# Editing a nanobody against a putative bacterial nucleotidyltransferase

The target is a putative nucleotidyltransferase from bacteria, possibly one domain of a larger protein. Its binding site spans helices, strands and loops, mixing nonpolar side chains with charged ones.

Target sequence: MQLTREQVLAKLSEERDNIRRFGVRSLGLFGSVARGENSSASDLDFLVEFDRKSFDAYMDLKEYLEDLFGGPVDLVLADALKPRLREPILNEIIHAPGL

Starting nanobody: QVQLVESGGGLVQAGGSLRLSCAASGRGFISHYMGWYRQAPGKQRELVAAIFLSYGTIYGDFVKGRFTISRGNAKNTVYLQMNSLSVEDTAVYYCAADNQFISNGDLDDEDDYDYWGQGTQVTVSS

A model of the two together, with the target as the first chain:
């Protein structure tokens, strides 16, 4: 997948209502794409919070995003994020409006 | 069900190198934290290395730059490159992974890993 940070955020903004139907409270982009350091092999890394967490909602959202962006997506539950990694990721995370 | 399978262990002379691999498989594997622990006879298991996706790594103090943890492209495989091995590195090496819906602890807290492999023996001869 060869999307820029701006293209990813634009697609998320276009699909906001569909994404929120999975029960998403917030969805942020992090990692190399968010930093503008991505290459052709870069993954898309998202941090998600749900209103009510469930395995089905997580898997459905992951599949939706993989279809939307045409490639593998790393979807990380915010409340599963280990303390040592929390500040670095939160310092670089970028949200689309309304997500 | 989720399974972790280690490989790459064996006998090596001091100063030598080994590369361990761990492959995770099974329906519903959604781990983003994977790591390597080791246990020598009569000792407690100790963290060797842990990795979050391809994002961040930690190492046990005894590693002193000799080992490198990395993750495969599919993110269900982790590797441990071990260089400059000494007899003190002799142990059974275990792969471990978390389940996002259960674990909330630190990367170096073995109680927060939900899946464990059967282990692979590394023996360093002098």
């Amino acid at each position: 997948m060869q999307l820029t940070r701006e293209q990813v955020l634009a697609k998320l903004s276009e699909e906001r209502d569909n994404i929120r139907r999975f029960g998403v409270r917030s969805l942020g982009l992090f990692g190399s794409v968010a930093r503008g350091e991505n290459s052709s092999a870069s993954d898309l890394d998202f941090l998600v919070e749900f209103d009510r967490k469930s395995f089905d909602a997580y898997m459905d959202l992951k599949e939706y995003l993989e279809d939307l962006f045409g490639g593998p997506v790393d979807l990380v539950l915010a409340d599963a994020l280990k303390p040592r990694l929390r500040e670095p990721i939160l310092n670089e995370i970028i949200h689309a409006p309304g997500l | 069900q989720v399974q972790l399978v280690e490989s790459g262990g064996g006998l090596v002379q001091a100063g030598g190198s080994l590369r361990l691999s761990c492959a995770a498989s099974g329906r519903g594997f959604i781990s983003h934290y994977m790591g390597w622990y080791r246990q020598a006879p009569g000792k407690q298991r100790e963290l060797v290395a842990a990795i979050f996706l391809s994002y961040g790594t930690i190492y046990g103090d005894f590693v002193k730059g000799r080992f490198t943890i990395s993750r495969g492209n599919a993110k269900n495989t982790v590797y441990l490159q071990m260089n400059s091995l000494s007899v003190e590195d002799t142990a059974v090496y275990y792969c471990a992974a978390d389940n996002q819906f259960i674990s909330n602890g630190d990367l170096d807290d073995e109680d927060d890993y939900d899946y464990w492999g059967q282990g692979t023996q590394v023996t360093v001869s002098s």

Numbering runs sequentially along each chain, without an antibody scheme. The site includes target F55, Y58, V76, L77, L81, L85 and I89, along with the charged D74, K82 and R84. Every structure and change in binding here comes from a computer's assessment of predicted interfaces, and none is measured.

Each mutant is an edit to the running best, which at first is the starting nanobody.

## F101W

Binder F101, in CDR3, rests against target K53, S54, F55, Y58 and L77. What does a larger tryptophan do there?

Predicted affinity is about the same. Tryptophan keeps those neighbors, suggesting room for a bigger ring, and a new salt bridge from binder D98 to target K82 brings no evident benefit.

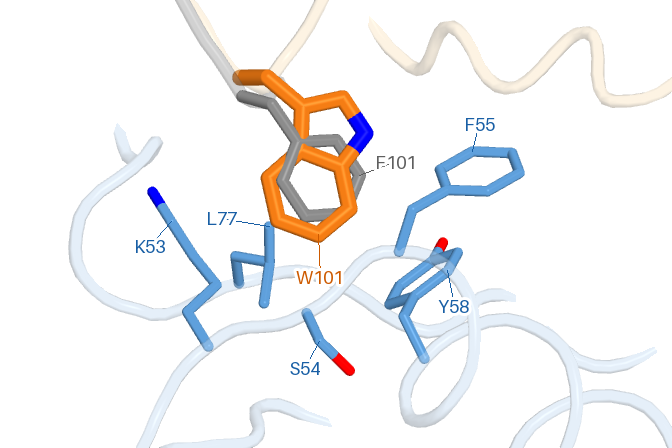
F101W beside target K53, F55, Y58 and L77, with the old side chain gray, the new one orange and target residues blue. Only one of the repeated predictions is pictured each time, with dashes for its possible hydrogen bonds; some don't hold up in repeat predictions, and the text doesn't count them.

## F52W

In CDR2, binder F52 contacts target V76, L81, L85 and I89. How does tryptophan compare?

The mutant scores level with the running best. It keeps target L85 and I89 but trades V76 and L81 for F30, probably an even exchange of nonpolar surface.

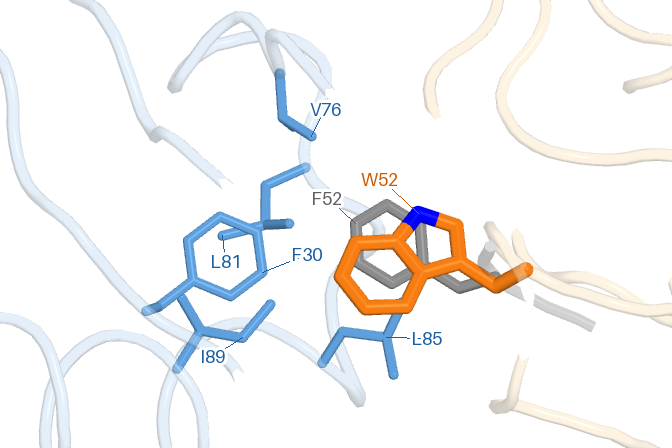
F52W among target F30, V76, L81, L85 and I89.

## I30F

Binder I30, in CDR1, lies against target F55 and Y58. What if it becomes aromatic too?

Predicted affinity hardly moves. Phenylalanine keeps both partners and also reaches target M59 and K62, so extra contact alone seems insufficient here.

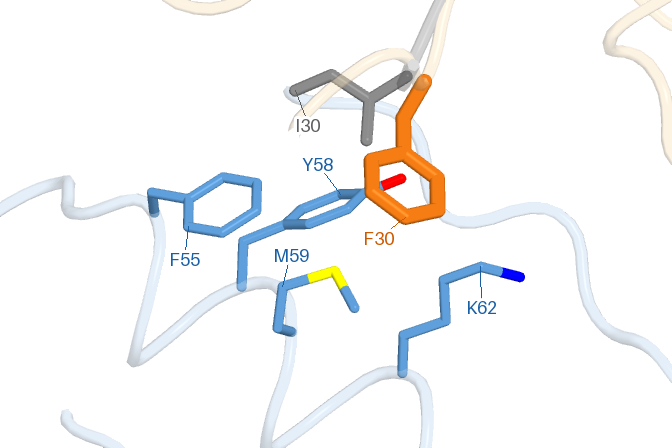
I30F with target F55, Y58, M59 and K62.

## Q100W

Binder Q100, in CDR3, hydrogen-bonds to target Y58 and the L77 backbone, and touches A80. How does tryptophan fare in its place?

The two designs score alike. The ring meets target F55, Y58 and L77, but the hydrogen bonds go and binder F101 loses target Y58 and L77. Gains and losses plausibly cancel.

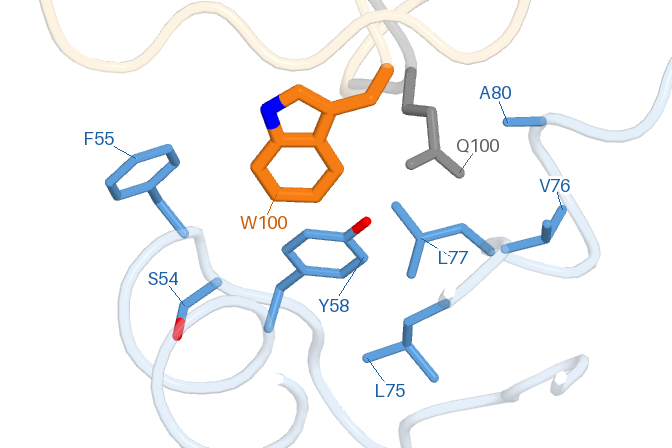
Q100W near target F55, Y58, L77 and A80.

## N104W

Binder N104, in CDR3, only grazes target D79 and A80. What comes of tryptophan's longer reach?

Predicted affinity is essentially unchanged. The ring merely brushes target K53 and D79, apparently finding nowhere to settle.

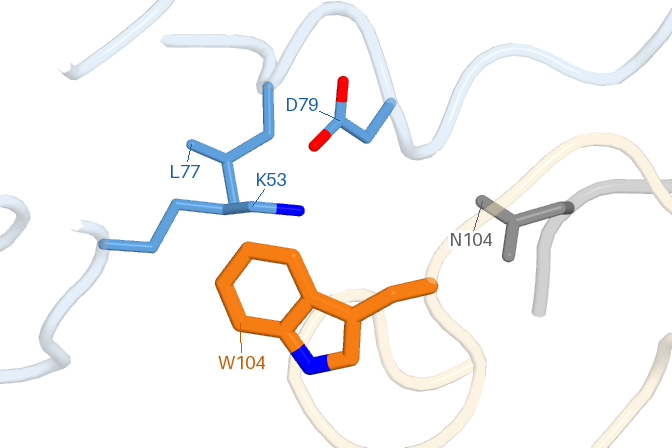
N104W near target K53, L77 and D79, with the old binder laid onto the new pose.

## F101Y

What happens when tyrosine adds a hydroxyl to binder F101, beside target F55, Y58 and L77?

Predicted affinity is lower. The mutant cannot be placed reliably on the target, so its contacts are unknown. A hydroxyl at the ring's tip may be costly to bury without a hydrogen-bond partner.

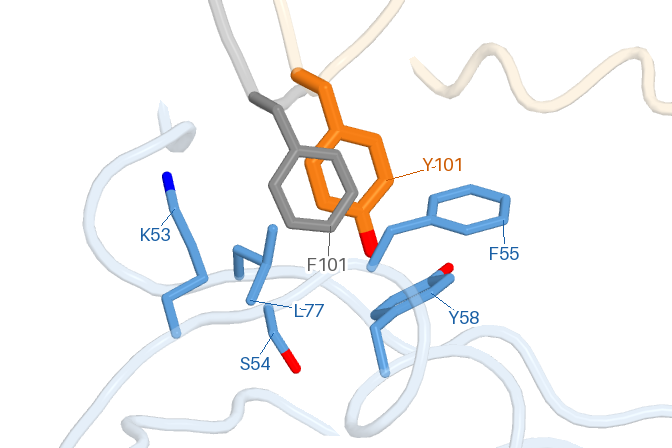
F101Y with target K53, S54, F55, Y58 and L77.

## S103Q

Binder S103, in CDR3, skims target A80. Does a longer polar side chain, glutamine, change matters?

It scores about even with the starting nanobody, still the running best. Glutamine makes only glancing contact with target K53, probably too little to count.

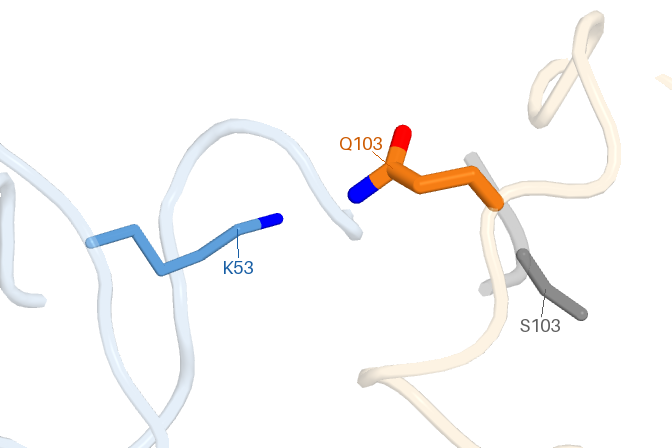
S103Q near target K53, with the old binder laid onto the new pose.

## G56I

Binder G56, in CDR2, has no lasting contact with the target. What follows from giving it isoleucine's branched side chain?

Predicted affinity is higher, and G56I enters the running best. Isoleucine meets target L85, while binder L53 gains target F30 and V76 and binder Y55 lets go of F30. Covering more of this nonpolar patch is the likely benefit.

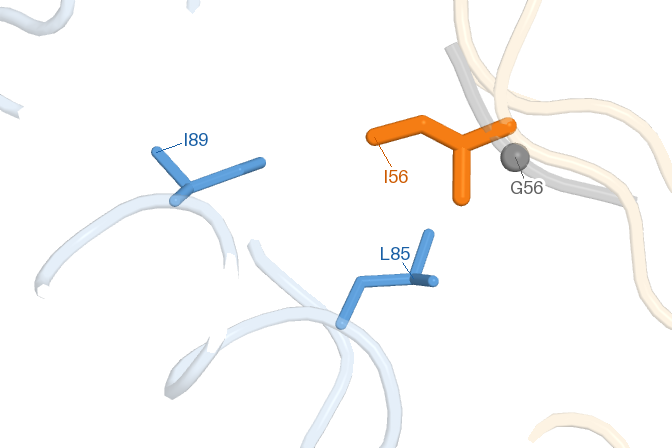
G56I beside target L85 and I89.

## F52H

Binder F52 now sits among target F30, V76, L81, L85 and I89. How does histidine's smaller, polar ring do?

It scores far below the running best, with no dependable placement. These hydrophobic neighbors probably cannot replace the hydrogen bonds that histidine makes with water.

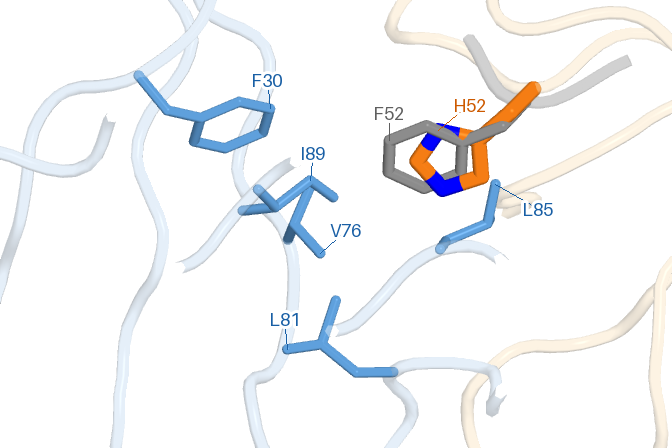
F52H amid target F30, V76, L81, L85 and I89.

## F101E

Binder F101 touches target F55, Y58 and L77, as well as the positive K53. What does a negative glutamate do here?

Predicted affinity is lower, and the complex's geometry is uncertain. Any attraction to the lysine is presumably outweighed by losing the ring and putting charge against nonpolar surface.

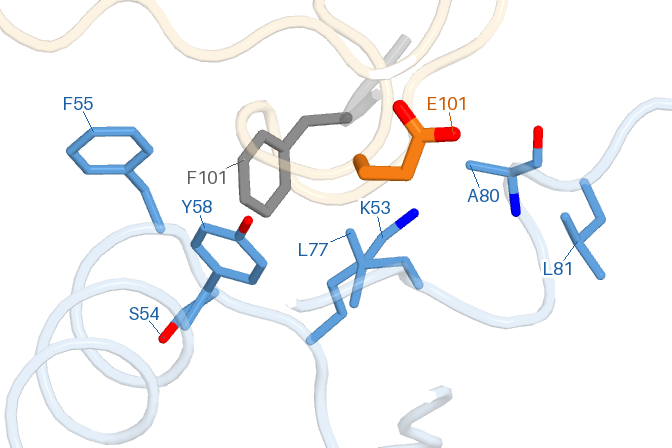
F101E near target K53, F55, Y58 and L77, with the mutant laid onto the earlier design's pose.

## Q100P

Binder Q100 still hydrogen-bonds to target Y58 and the L77 backbone. What if a compact, rigid proline replaces it?

The mutant scores above the running best, so Q100P is carried forward. Proline only brushes target K53, L77 and A80, while binder H32 shifts its hydrogen bond from the backbone of target L75 to that of L77. Proline may help by holding CDR3 in a suitable shape.

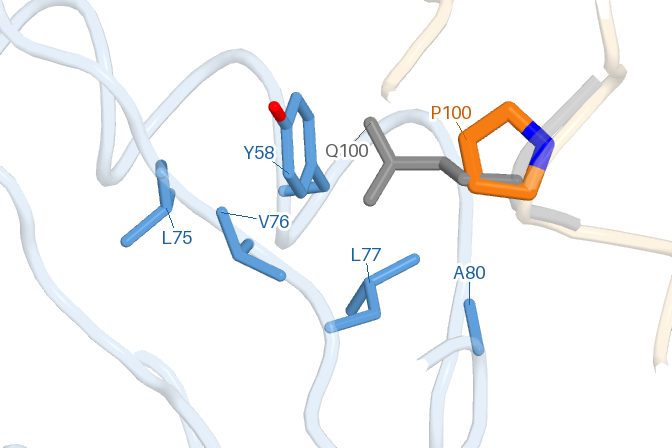
Q100P with target Y58, L75, V76, L77 and A80.

## H32N

Binder H32, in CDR1, leans on target V76 and bonds to the L77 backbone. How does asparagine, also able to hydrogen-bond, compare?

It scores below the running best. The bond disappears, leaving faint contact with target L75, V76 and A80. Histidine's reach and flat ring both seem useful.

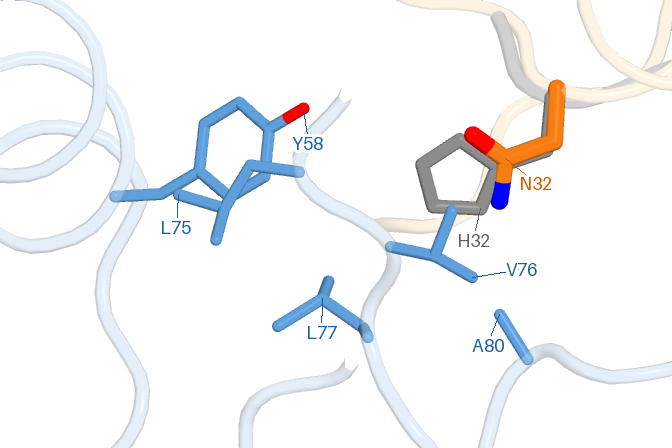
H32N near target L75, V76, L77 and A80.

## Y33L

Binder Y33, in CDR1, contacts target K82 and L85 and hydrogen-bonds to the K82 backbone. What happens with leucine?

Predicted affinity is higher, and Y33L is kept. Leucine retains only the nonpolar contact with target K82, but that lysine gains a salt bridge to binder D98 and contact with binder F52. Binder H32 also reaches target Y58. The smaller side chain may let its neighbors settle more closely.

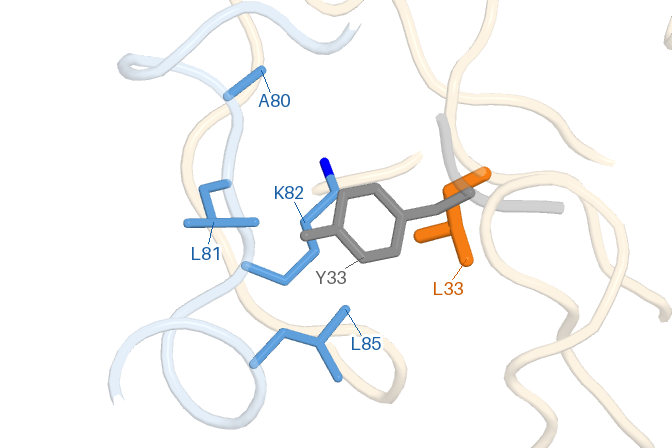
Y33L beside target A80, L81, K82 and L85.

## L53R

Binder L53, in CDR2, touches target F30, V76 and the acidic D74. How does a positive arginine fare?

Predicted affinity is much lower. Arginine keeps target V76 and forms a salt bridge with D74, but the bridges from binder framework K75 to target D74 and from binder D98 to target K82 vanish. Accommodating its broad tip may disrupt more than it adds.

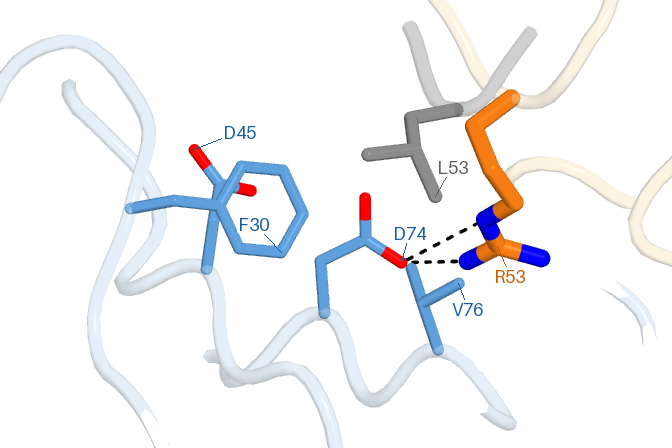
L53R with target F30, D45, D74 and V76.

## G105W

Binder G105, in CDR3, lies just within reach of target K82 and P83. What if the smallest residue becomes the largest?

This mutant scores far below the running best. Tryptophan contacts target D79 and R86 and bonds to the D79 backbone, but target K82 loses binder F52 and D98, and target L85 loses binder I56. The bulk probably displaces the loop and unsettles the wider interface.

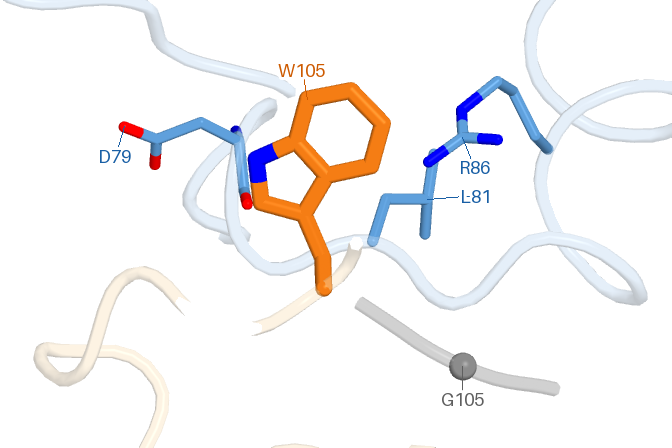
G105W near target D79, L81 and R86, with the old binder laid onto the new pose.

## P100A

Binder P100 now rests on target L77. What does alanine, also small and nonpolar, do instead?

Predicted affinity is lower. Alanine scarcely reaches target L77 and A80. This fits the idea that proline's ring and backbone restraint matter beyond small size.

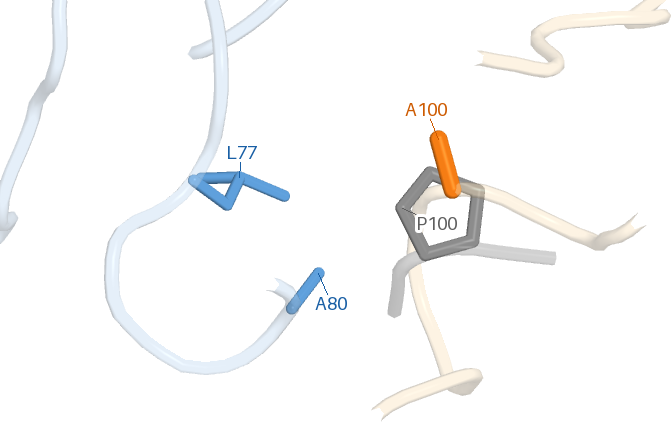
P100A beside target L77 and A80.

## D106W

Binder D106, in CDR3, touches target P83 and engages R84 through a salt bridge and a hydrogen bond to its backbone. How does tryptophan compare?

It scores far below the running best. Only a light touch on target P83 remains at this position, and the missing polar bonds to R84 are the likely cost.

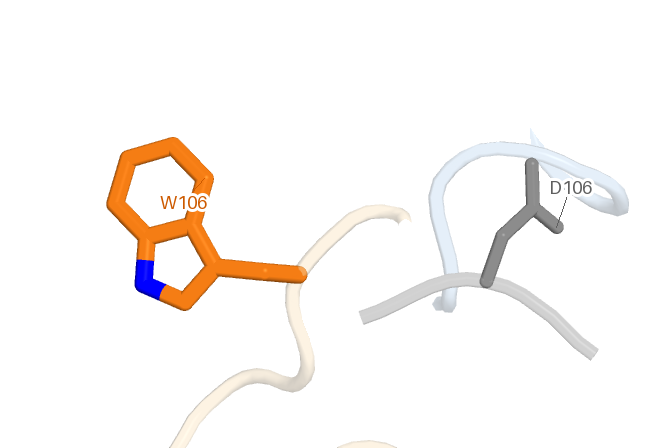
D106W with the old binder laid onto the new pose and no target residue close enough to draw.

## F52L

Binder F52 currently contacts target V76, L81, K82 and L85. What comes of exchanging its ring for leucine?

Predicted affinity is higher, and F52L joins the running best. Leucine keeps only target L81 and L85, but binder L33 moves from target K82 to L85, and binder Y55 gains target F30 and I89. Despite some losses elsewhere, a smaller hydrophobic residue seems to improve the overall fit.

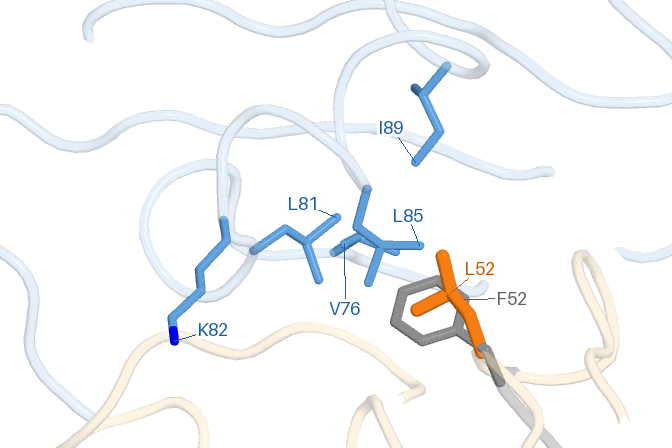
F52L among target V76, L81, K82, L85 and I89.

## L53K

Binder L53 now lies against target D74 and V76. What does lysine's positive charge do here?

Predicted affinity is about the same, so leucine stays. Lysine keeps both contacts without a salt bridge, its slender chain probably standing in for leucine. Charge alone thus seems not to explain the arginine result, although that mutant also differs at binder position 52.

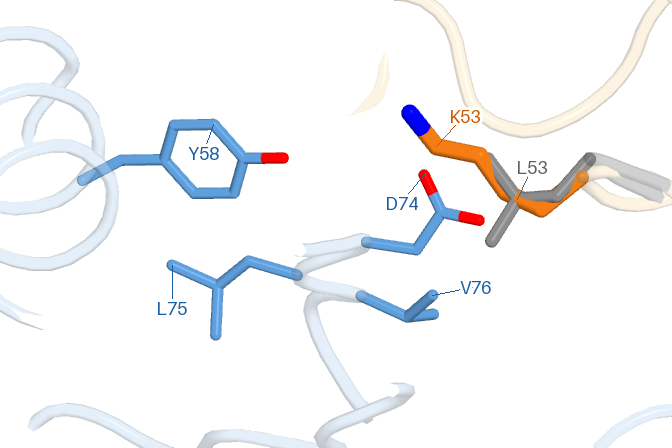
L53K with target Y58, D74, L75 and V76.

## The design with Y33L, F52L, G56I and Q100P

The overall best carries these four edits, and its predicted affinity is far higher than the starting nanobody's.

Final sequence: QVQLVESGGGLVQAGGSLRLSCAASGRGFISHLMGWYRQAPGKQRELVAAILLSYITIYGDFVKGRFTISRGNAKNTVYLQMNSLSVEDTAVYYCAADNPFISNGDLDDEDDYDYWGQGTQVTVSS

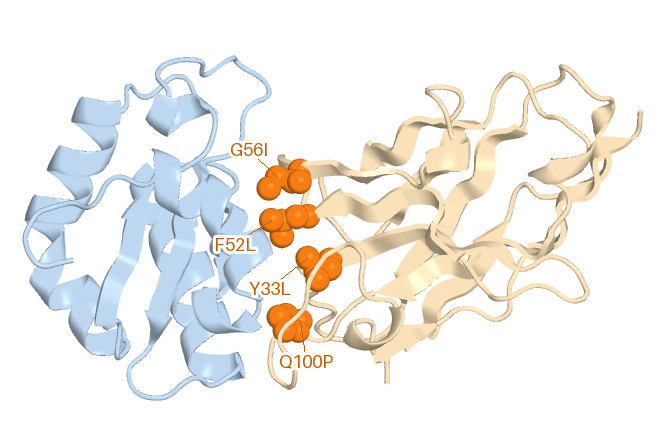
The whole final complex, with the target pale blue, the binder pale orange and side chains that differ from the start as orange spheres.

In its confidently predicted interface, CDR1 and binder F101 cover the region around target Y58 and L77, while CDR2 covers target L81, L85, P88 and I89. Acidic CDR3 residues form salt bridges, binder D106 and D108 with target R84, and binder D109 and D112 with target K82.

## What this target wants from a binder

The predictions favor medium-sized aliphatic side chains around target L85: leucine at binder positions 33 and 52, and isoleucine at 56. Around target Y58 and L77, they favor a binder with histidine at 32 for its bond to the target backbone, proline at 100, and phenylalanine or tryptophan at 101. Near target K82 and R84, they favor keeping binder G105 and the acidic D106. Binder position 53 accepts leucine or lysine.

The predictions disfavor histidine at binder position 52, arginine at 53, tyrosine or glutamate at 101, and tryptophan at 105 or 106, as well as shrinking H32 to asparagine or P100 to alanine. Extra bulk at binder positions 30, 103 and 104 brings no predicted gain. Overall, they favor side chains that fit the nonpolar surface while preserving the salt bridges around it.